The starting design was a 78-residue helical minibinder directed at a DUF4274 domain-containing protein from Gammaproteobacteria.

Target sequence: MATDTEILADTPSDDLRQLALTYNWDDGFSFPTRIADHPNCDLAVALELFWLANSDAVYLGDSHKTSYNTFSQTLANRILNNHYSIGSGSFELPLTKVQVYNFRQRGLPDIFPTNINGVQA

Starting binder sequence: MSRLLREKSADYSPEAIAKLEEIDRKREEMIKNGVTEEELDKLWDLYQELEPLLSEGDELNARREYFIFASRVRRRMR

Predicted complex (target, then binder):
């Protein structure tokens, strides 16, 4: 079961991404913060977390909820300041071209609606 | 059927229940009939209408449901 997987110092980026995708957000933001702080959290994992945590709405000022506001603002700022690098993880944006256009027209920076192809060693 | 609807429907407003049912029908239709970019747009819009009707954790869990579904169907489109 995915619930038996723990975050270790060497947990790979693909495993971090799967943990984000199986996480029950009723449990708060401590676990997603551990993912976002992990040394193997690459840009692909960070972007996955950005979209999962409604950070697009937080960045654009549409969110009313304060607890993910802090997580999402911190994550967005890290992404914008190049905190995360392209690693082995991949991120496929689940948005259409029309949706991406609409986000860009509203002022969402281009780095957020971006596909990431991971690099292999 | 959405896990949110099966497990938590007693906690939701009639508007949230109606939207979840609409989303379930749309997802079933897309699975049966195939998926286009236009249909993904419509599904995204439905989830955007749902999110403010839910609690904080359920809002993010619904967004996770969309991403898992969209990722699965995009692989089939390729």
């Amino acid at each position: 079961m995915a619930t038996d997987t723990e975050i270790l110092a060497d947990t790979p980026s693909d495993d971090l991404r799967q943990l984000a995708l199986t996480y029950n957000w009723d449990d708060g933001f401590s676990f997603p913060t551990r993912i976002a702080d992990h040394p193997n959290c690459d840009l692909a994992v960070a972007l996955e977390l950005f979209w999962l945590a409604n950070s697009d709405a937080v960045y654009l000022g549409d969110s009313h909820k304060t607890s993910y506001n802090t997580f999402s603002q911190t994550l967005a700022n890290r992404i914008l300041n190049n905190h995360y690098s392209i690693g082995s993880g991949s991120f496929e944006l689940p948005l259409t071209k029309v949706q991406v256009y609409n986000f860009r027209q509203r002022g969402l920076p281009d780095i957020f609606p971006t596909n990431i192809n991971g690099v292999q060693a | 059927m959405s896990r949110l609807l099966r497990e938590k429907s007693a906690d939701y407003s009639p508007e949230a229940i109606a939207k979840l049912e609409e989303i379930d029908r749309k997802r079933e239709e897309m699975i049966k009939n195939g998926v286009t970019e236009e249909e993904l747009d419509k599904l995204w819009d439905l989830y955007q209408e749902l999110e403010p009707l839910l609690s904080e954790g359920d809002e993010l869990n619904a967004r996770r449901e969309y991403f898992i579904f969209a990722s699965r169907v995009r692989r089939r489109m390729r």

All structures, and all effects on binding judged from them, were computed rather than measured.

The binder's fourth helix supplied most of the interface. Its Leu60 lay among target Trp25, Phe29, Ala53 and Tyr68, its Phe67 rested against target Trp51, Leu52 and Pro94, and its Arg63 formed a salt bridge with target Asp56. From the third helix, Glu37, Asp41 and Trp44 met the target stretch between Leu95 and Phe103. In the first helix, Lys8 paired with target Asp26. Each candidate carried swaps in the binder and was compared with the incumbent, the best design up to that point.

## Candidate 1: positions 56 and 74

With lysine in place of Glu56 and tyrosine in place of Arg74, the modelled interaction got weaker. Lys56 still touched target Lys65 but lost the glutamate's contacts with target Ser67 and Tyr68. Further along the fourth helix, Tyr74 leaned on target Pro94, giving up a hydrogen bond to the target's Leu95 backbone. The binder also shifted, and neither swap could be blamed alone.

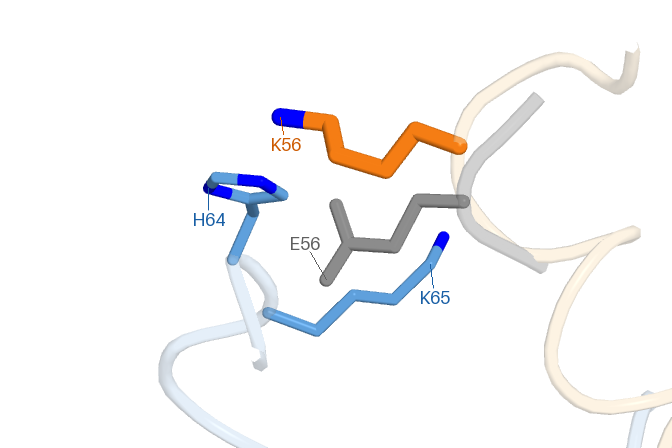
Lysine (orange) in place of Glu56 (gray, from the old binder laid onto the new pose), with target His64 and Lys65 in blue. These views use one predicted model apiece and draw its polar contacts as dashes; the text goes by what most predictions agree on, which may be fewer bonds.

## Candidate 2: position 41

Threonine in place of Asp41 had a neutral predicted effect and was not retained. This third-helix residue still hydrogen-bonded to target Thr96 but no longer to target Gln99, suggesting that the latter bond was dispensable.

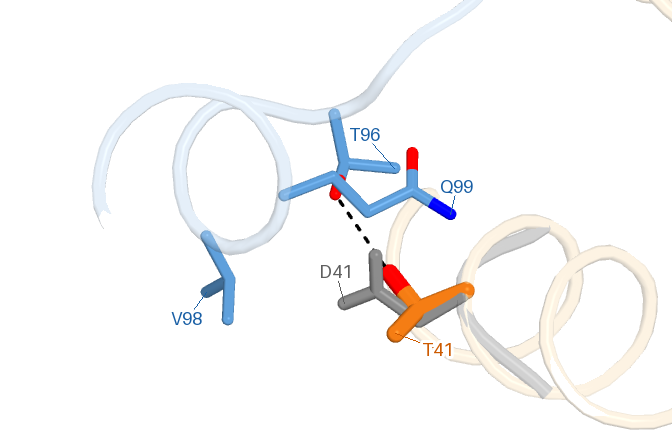
Threonine in place of Asp41, with target Thr96, Val98 and Gln99.

## Candidate 3: positions 41 and 63

The predicted effect of leucine in place of Asp41 and lysine in place of Arg63 was negative. Leu41 exchanged the aspartate's hydrogen bonds for packing against target Val98 and Gln99. Lys63 preserved the links to target Asn54 and Asp56, but not those to target Leu52 and the Trp51 backbone. Either swap could have been responsible.

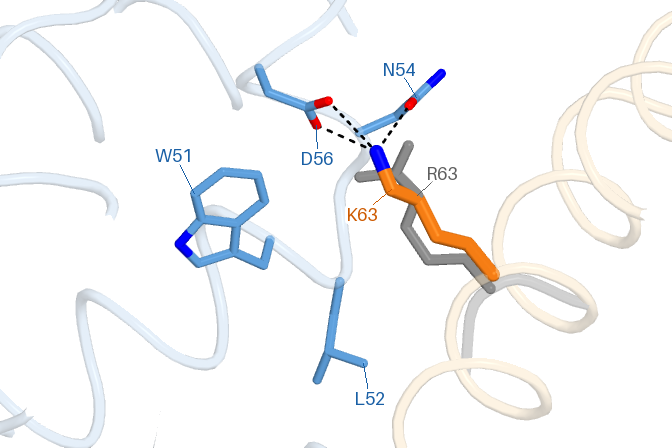
Lysine in place of Arg63, with target Trp51, Leu52, Asn54 and Asp56.

## Candidate 4: position 68

Leucine in place of Ile68 left the modelled interaction about the same. The new fourth-helix side chain settled against target Leu21, which isoleucine had only grazed, while binder Tyr66 lost its hydrogen bond to the target's Pro94 backbone. The incumbent stood.

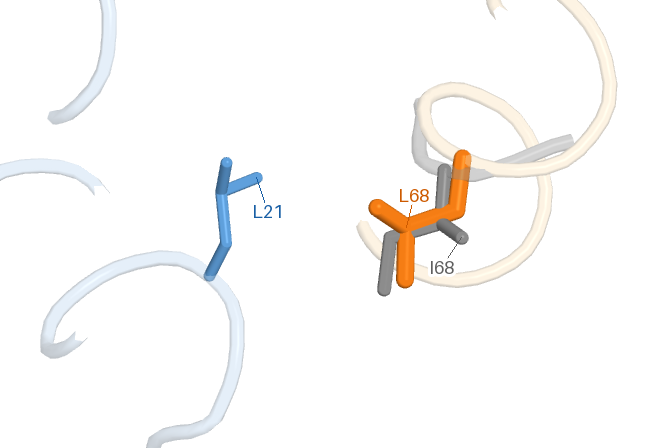
Leucine in place of Ile68, with target Leu21.

## Candidate 5: position 37

Glutamine in place of Glu37 weakened the modelled interaction. This third-helix position nearly lost touch with target Thr96, the binder moved, and its Glu59 stopped hydrogen-bonding to target Asn54 and Tyr68. Since glutamine resembles glutamate in size, the missing charge was a plausible cause.

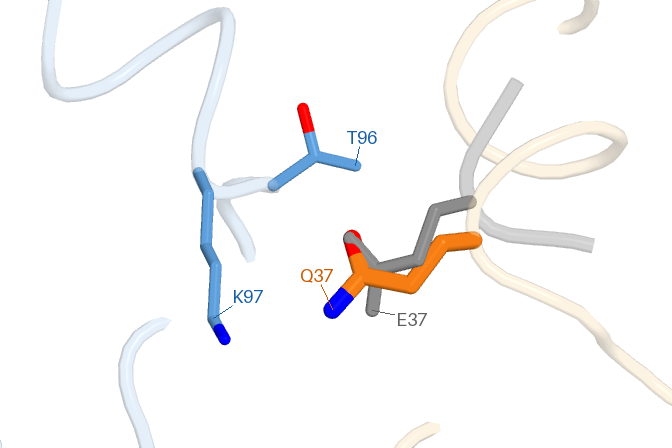
Glutamine in place of Glu37, with target Thr96 and Lys97.

## Candidate 6: position 78

For asparagine in place of Arg78, the predicted effect was negative. Neither residue, at the binder's C-terminus, made a lasting contact with the target, so local contacts did not explain the result. Among the distant changes, binder Trp44 parted from target Leu95.

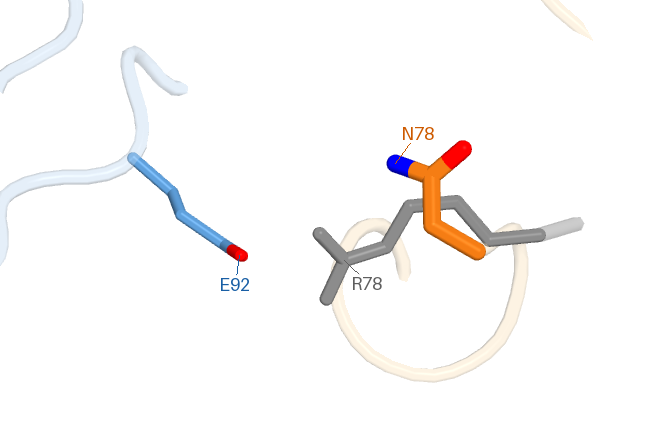
Asparagine in place of Arg78, with target Glu92.

## Candidate 7: position 66

Glutamate in place of Tyr66 made no appreciable difference to the modelled interaction and was set aside. The tyrosine had reached from the fourth helix to hydrogen-bond with the target's Pro94 backbone, whereas glutamate found no consistent partner. That bond apparently contributed little in this design.

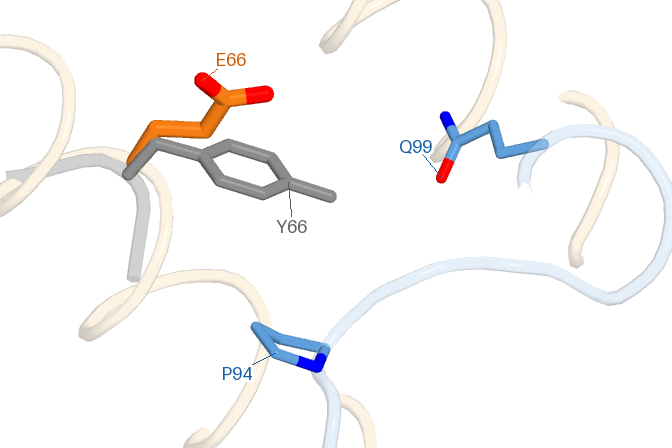
Glutamate in place of Tyr66, with target Pro94 and Gln99.

## Candidate 8: position 37

The modelled interaction became weaker with valine in place of Glu37. Valine maintained contact with target Thr96, yet binder Glu59 again lost its hydrogen bonds, and binder Leu60 left target Trp25. Both uncharged replacements had thus fared worse, hinting at a preference for an acid here. Target Lys97 lay nearby, although no salt bridge to it was seen.

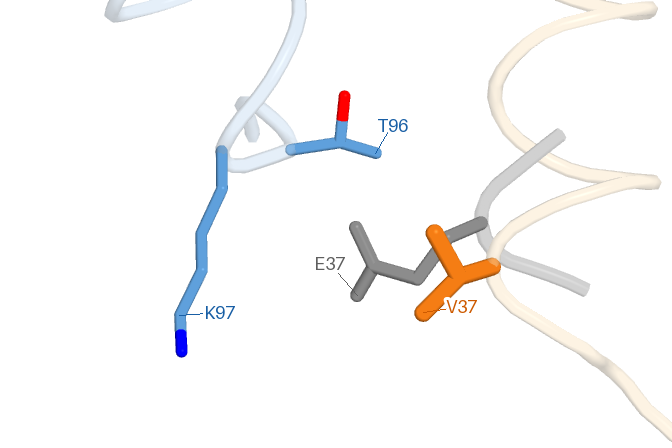
Valine in place of Glu37, with target Thr96 and Lys97.

## Candidate 9: positions 41 and 63

Histidine in place of Asp41, combined with isoleucine in place of Arg63, had a negative predicted effect. His41 touched target Thr96 without the former hydrogen bonds. Ile63 merely brushed target Asn54 and could not pair with target Asp56, and the binder changed position. A short hydrophobic side chain probably suited this polar site poorly, but its effect was not isolated.

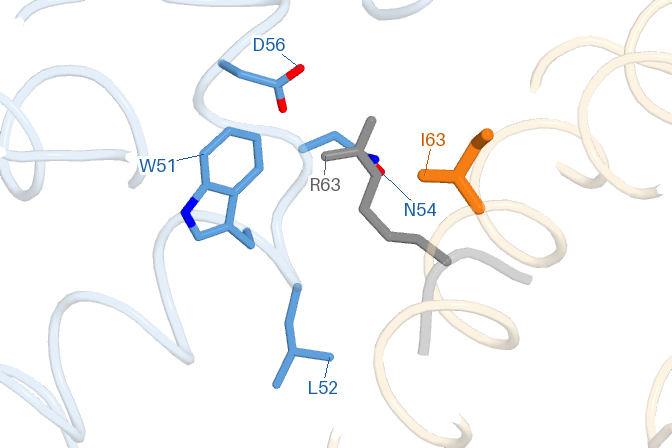
Isoleucine in place of Arg63, with target Trp51, Leu52, Asn54 and Asp56.

## Candidate 10: position 64

With glutamine in place of Arg64, the modelled interaction got stronger, and this candidate became the incumbent. From the middle of the fourth helix, arginine had hydrogen-bonded to the target backbone at Thr22 and Tyr23. Glutamine did so at Ala20, Leu21 and Tyr23 while staying against target Leu21 and Leu52. Its shorter side chain, whose amide can both donate and accept hydrogen bonds, may have fitted this target helix end more closely.

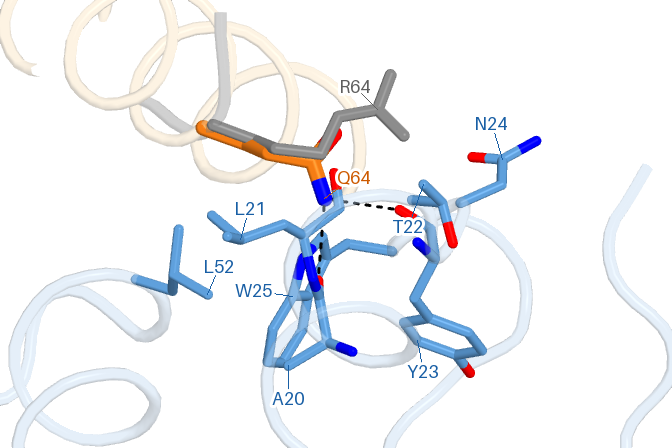
Glutamine in place of Arg64, with target Ala20 through Trp25 and Leu52.

## Candidate 11: position 59

Tyrosine in place of Glu59 had a positive predicted effect and was carried forward with Gln64. The ring lay against target Asn54, replacing hydrogen bonds to target Asn54 and Tyr68 and a salt bridge with target Lys65. Meanwhile binder Glu51, in the third helix, gained hydrogen bonds to target Ser63 and Tyr68 and, through its own backbone, to target Lys65. The benefit may have come partly from this rearrangement.

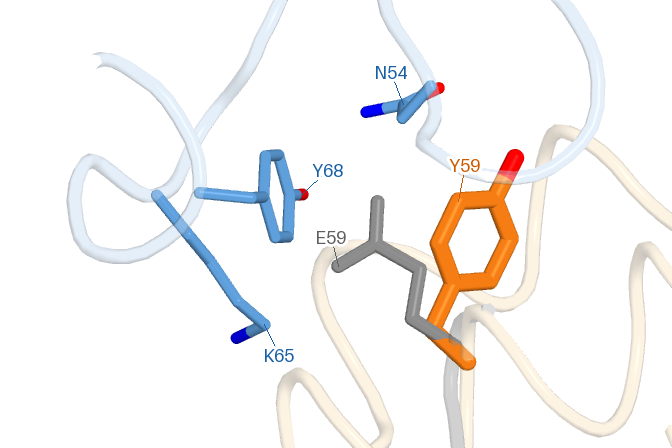
Tyrosine in place of Glu59, with target Asn54, Lys65 and Tyr68.

## Candidate 12: position 56

The modelled interaction was essentially unchanged by phenylalanine in place of Glu56, so glutamate stayed. The ring, early in the fourth helix, kept contact with target Tyr68 and reached target Phe29 and Asn54, but abandoned target Lys65 and Ser67. Binder Glu51 also lost hydrogen bonds. New packing seemed roughly to offset the polar losses.

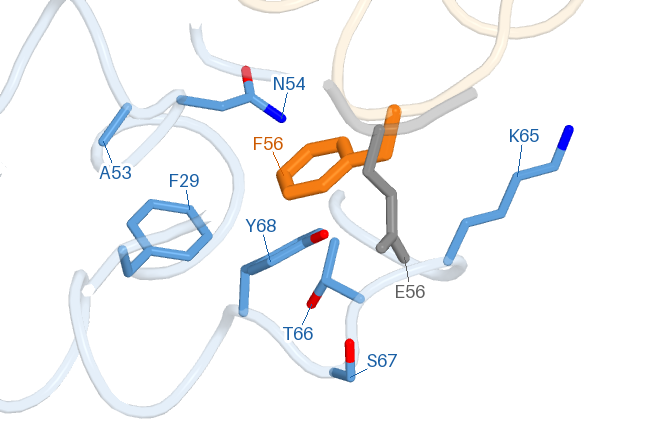
Phenylalanine in place of Glu56, with target residues including Phe29, Asn54, Lys65, Ser67 and Tyr68.

## Candidate 13: positions 59 and 61

Asparagine in place of Tyr59 and tyrosine in place of Asn61 made the modelled interaction far weaker. Asn59 scarcely reached target Asn54, and binder Glu51 lost its recently acquired bonds. Asn61 had nestled against target Asn24 and Trp25, hydrogen-bonding to the former and to the latter's backbone, while Tyr61 held no stable contact. The ring may have been too bulky there, though the two swaps were not separated.

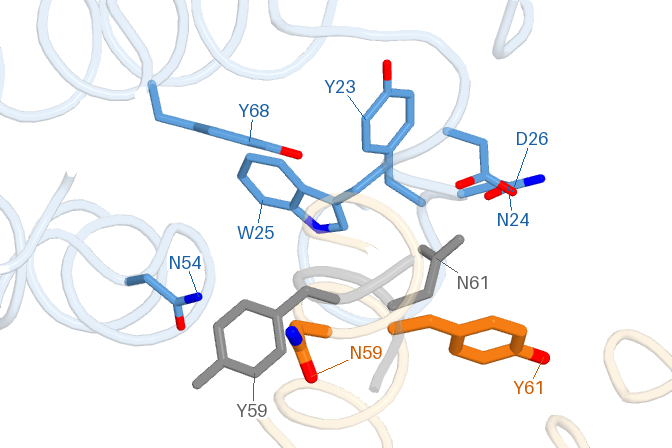
Asparagine in place of Tyr59 and tyrosine in place of Asn61, with target Tyr23 through Asp26, Asn54 and Tyr68.

## Candidate 14: position 40

For phenylalanine in place of Leu40, the predicted effect was neutral, and the incumbent remained. Both side chains only skimmed target Thr96 and Gln99 from the third helix, so the extra bulk added no contact.

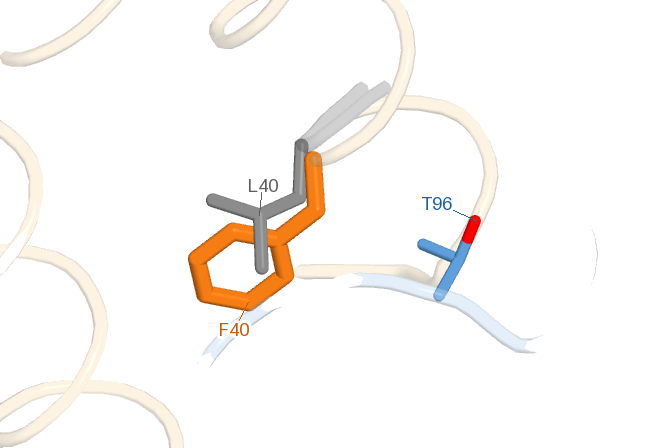
Phenylalanine in place of Leu40, with target Thr96.

## Candidate 15: positions 44 and 63

Phenylalanine in place of Trp44 and glutamine in place of Arg63 had a strongly negative predicted effect. The smaller ring still met target Leu95 and Gln99 but no longer reached target Phe103. Gln63 bonded to the target backbone at Trp51 and Leu52, while losing target Asn54 and the salt bridge with target Asp56. Losses on both helices may have added up.

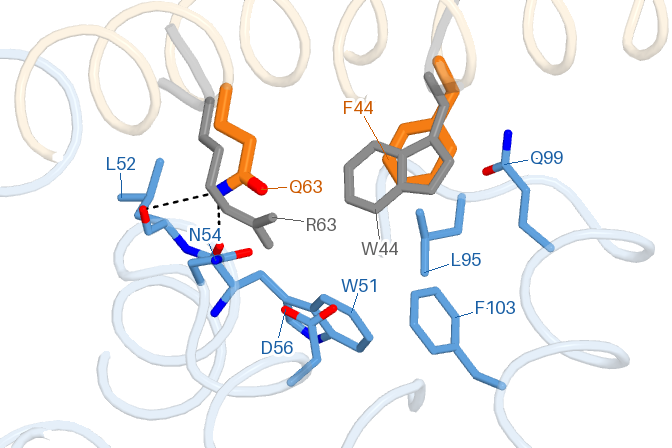
Phenylalanine in place of Trp44 and glutamine in place of Arg63, with target Trp51, Leu52, Asn54, Asp56, Leu95, Gln99 and Phe103.

## Candidate 16: position 63

With histidine in place of Arg63, the modelled interaction weakened. Histidine retained the bond to the target's Trp51 backbone and touched target Leu52 and Asn54, but lacked arginine's hydrogen bond to that asparagine and its salt bridge with target Asp56. This lone swap suggested that the site favored a long, positively charged hydrogen-bond donor, consistent with the earlier paired swaps.

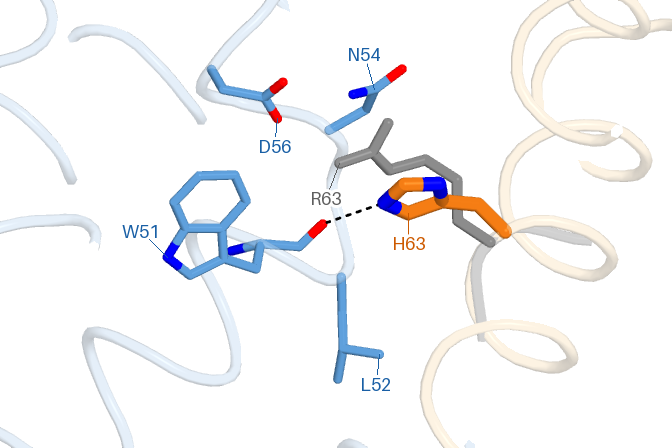
Histidine in place of Arg63, with target Trp51, Leu52, Asn54 and Asp56.

## Candidate 17: positions 52 and 71

Methionine in place of Pro52 and arginine in place of Ser71 strengthened the modelled interaction, and both entered the incumbent. Late in the third helix, Met52 rested on target His64, which proline had hardly reached. In the fourth helix, where serine had lacked a regular partner, Arg71 formed a salt bridge with target Glu48, bonded to the target's Glu92 backbone and lay against target Pro94. The added contacts presumably outweighed its closeness to the like-charged target Arg17, but each swap's share was unknown.

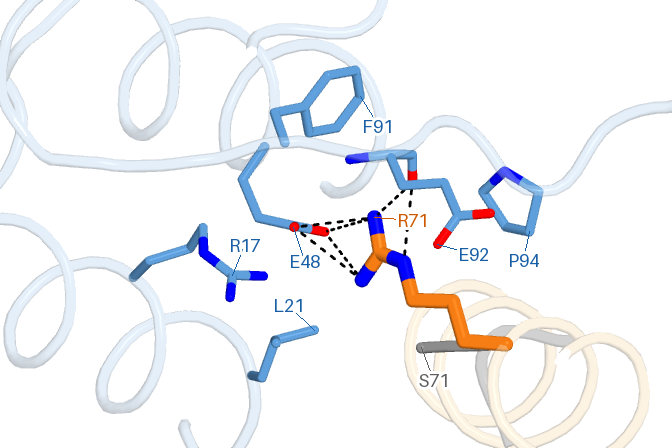
Arginine in place of Ser71, with target Arg17, Leu21, Glu48, Phe91, Glu92 and Pro94.

## Candidate 18: positions 40 and 66

The predicted effect of histidine in place of Leu40 and methionine in place of Tyr66 was negative. His40 gained a bond to the target's Pro94 backbone and contact with target Leu95 and Thr96, but Met66 lost tyrosine's hold on that segment. Binder Ala70 and Arg71 also came away from target Pro94. Removing Tyr66 had been tolerated in an earlier design, so the cause remained uncertain.

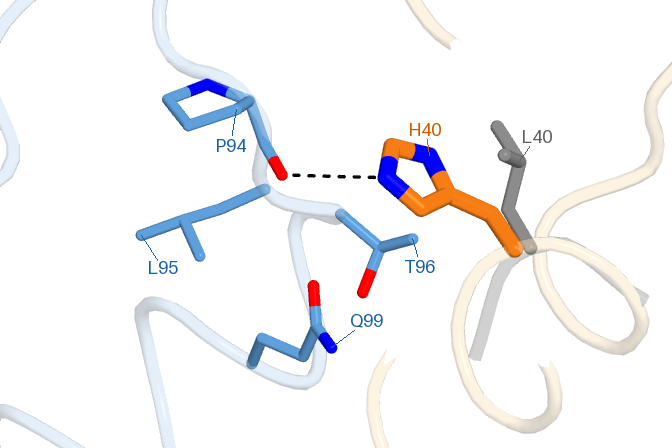
Histidine in place of Leu40, with target Pro94, Leu95, Thr96 and Gln99.

## The final design and the target's preferences

Candidate 17 was the best overall, carrying Met52, Tyr59, Gln64 and Arg71. Its modelled interaction was far stronger than that of the starting design, and its interface was predicted with confidence.

Final binder sequence: MSRLLREKSADYSPEAIAKLEEIDRKREEMIKNGVTEEELDKLWDLYQELEMLLSEGDYLNARQEYFIFARRVRRRMR

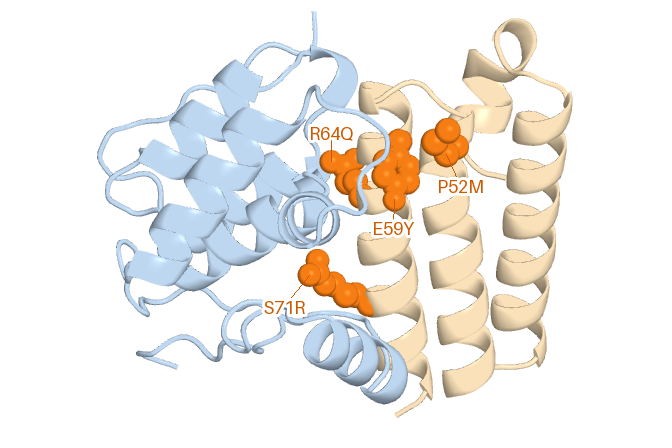
The whole final complex, with the target pale blue, the binder pale orange and the side chains that differ from the start as orange spheres.

The predictions favored a binder with hydrophobic anchors at Trp44, Leu60 and Phe67, although the last two were never varied. Among these, they favored polar side chains matched to particular partners: compact amides at positions 61 and 64 for the target stretch from Ala20 to Trp25, and arginine at 63 for target Asn54 and Asp56. Further out, they preferred glutamate at 37, tyrosine at 59 and, as a pair, methionine at 52 and arginine at 71, reaching target His64 and Glu48 respectively.

The predictions argued against removing the charge at binder position 37, replacing Arg63 or, for unclear reasons, putting asparagine at 78. A smaller ring at 44 and a bulky one at 61 also looked unfavorable, on the evidence of paired swaps only. Hydrophobic replacements at 40, 56 and 68 brought no predicted gain.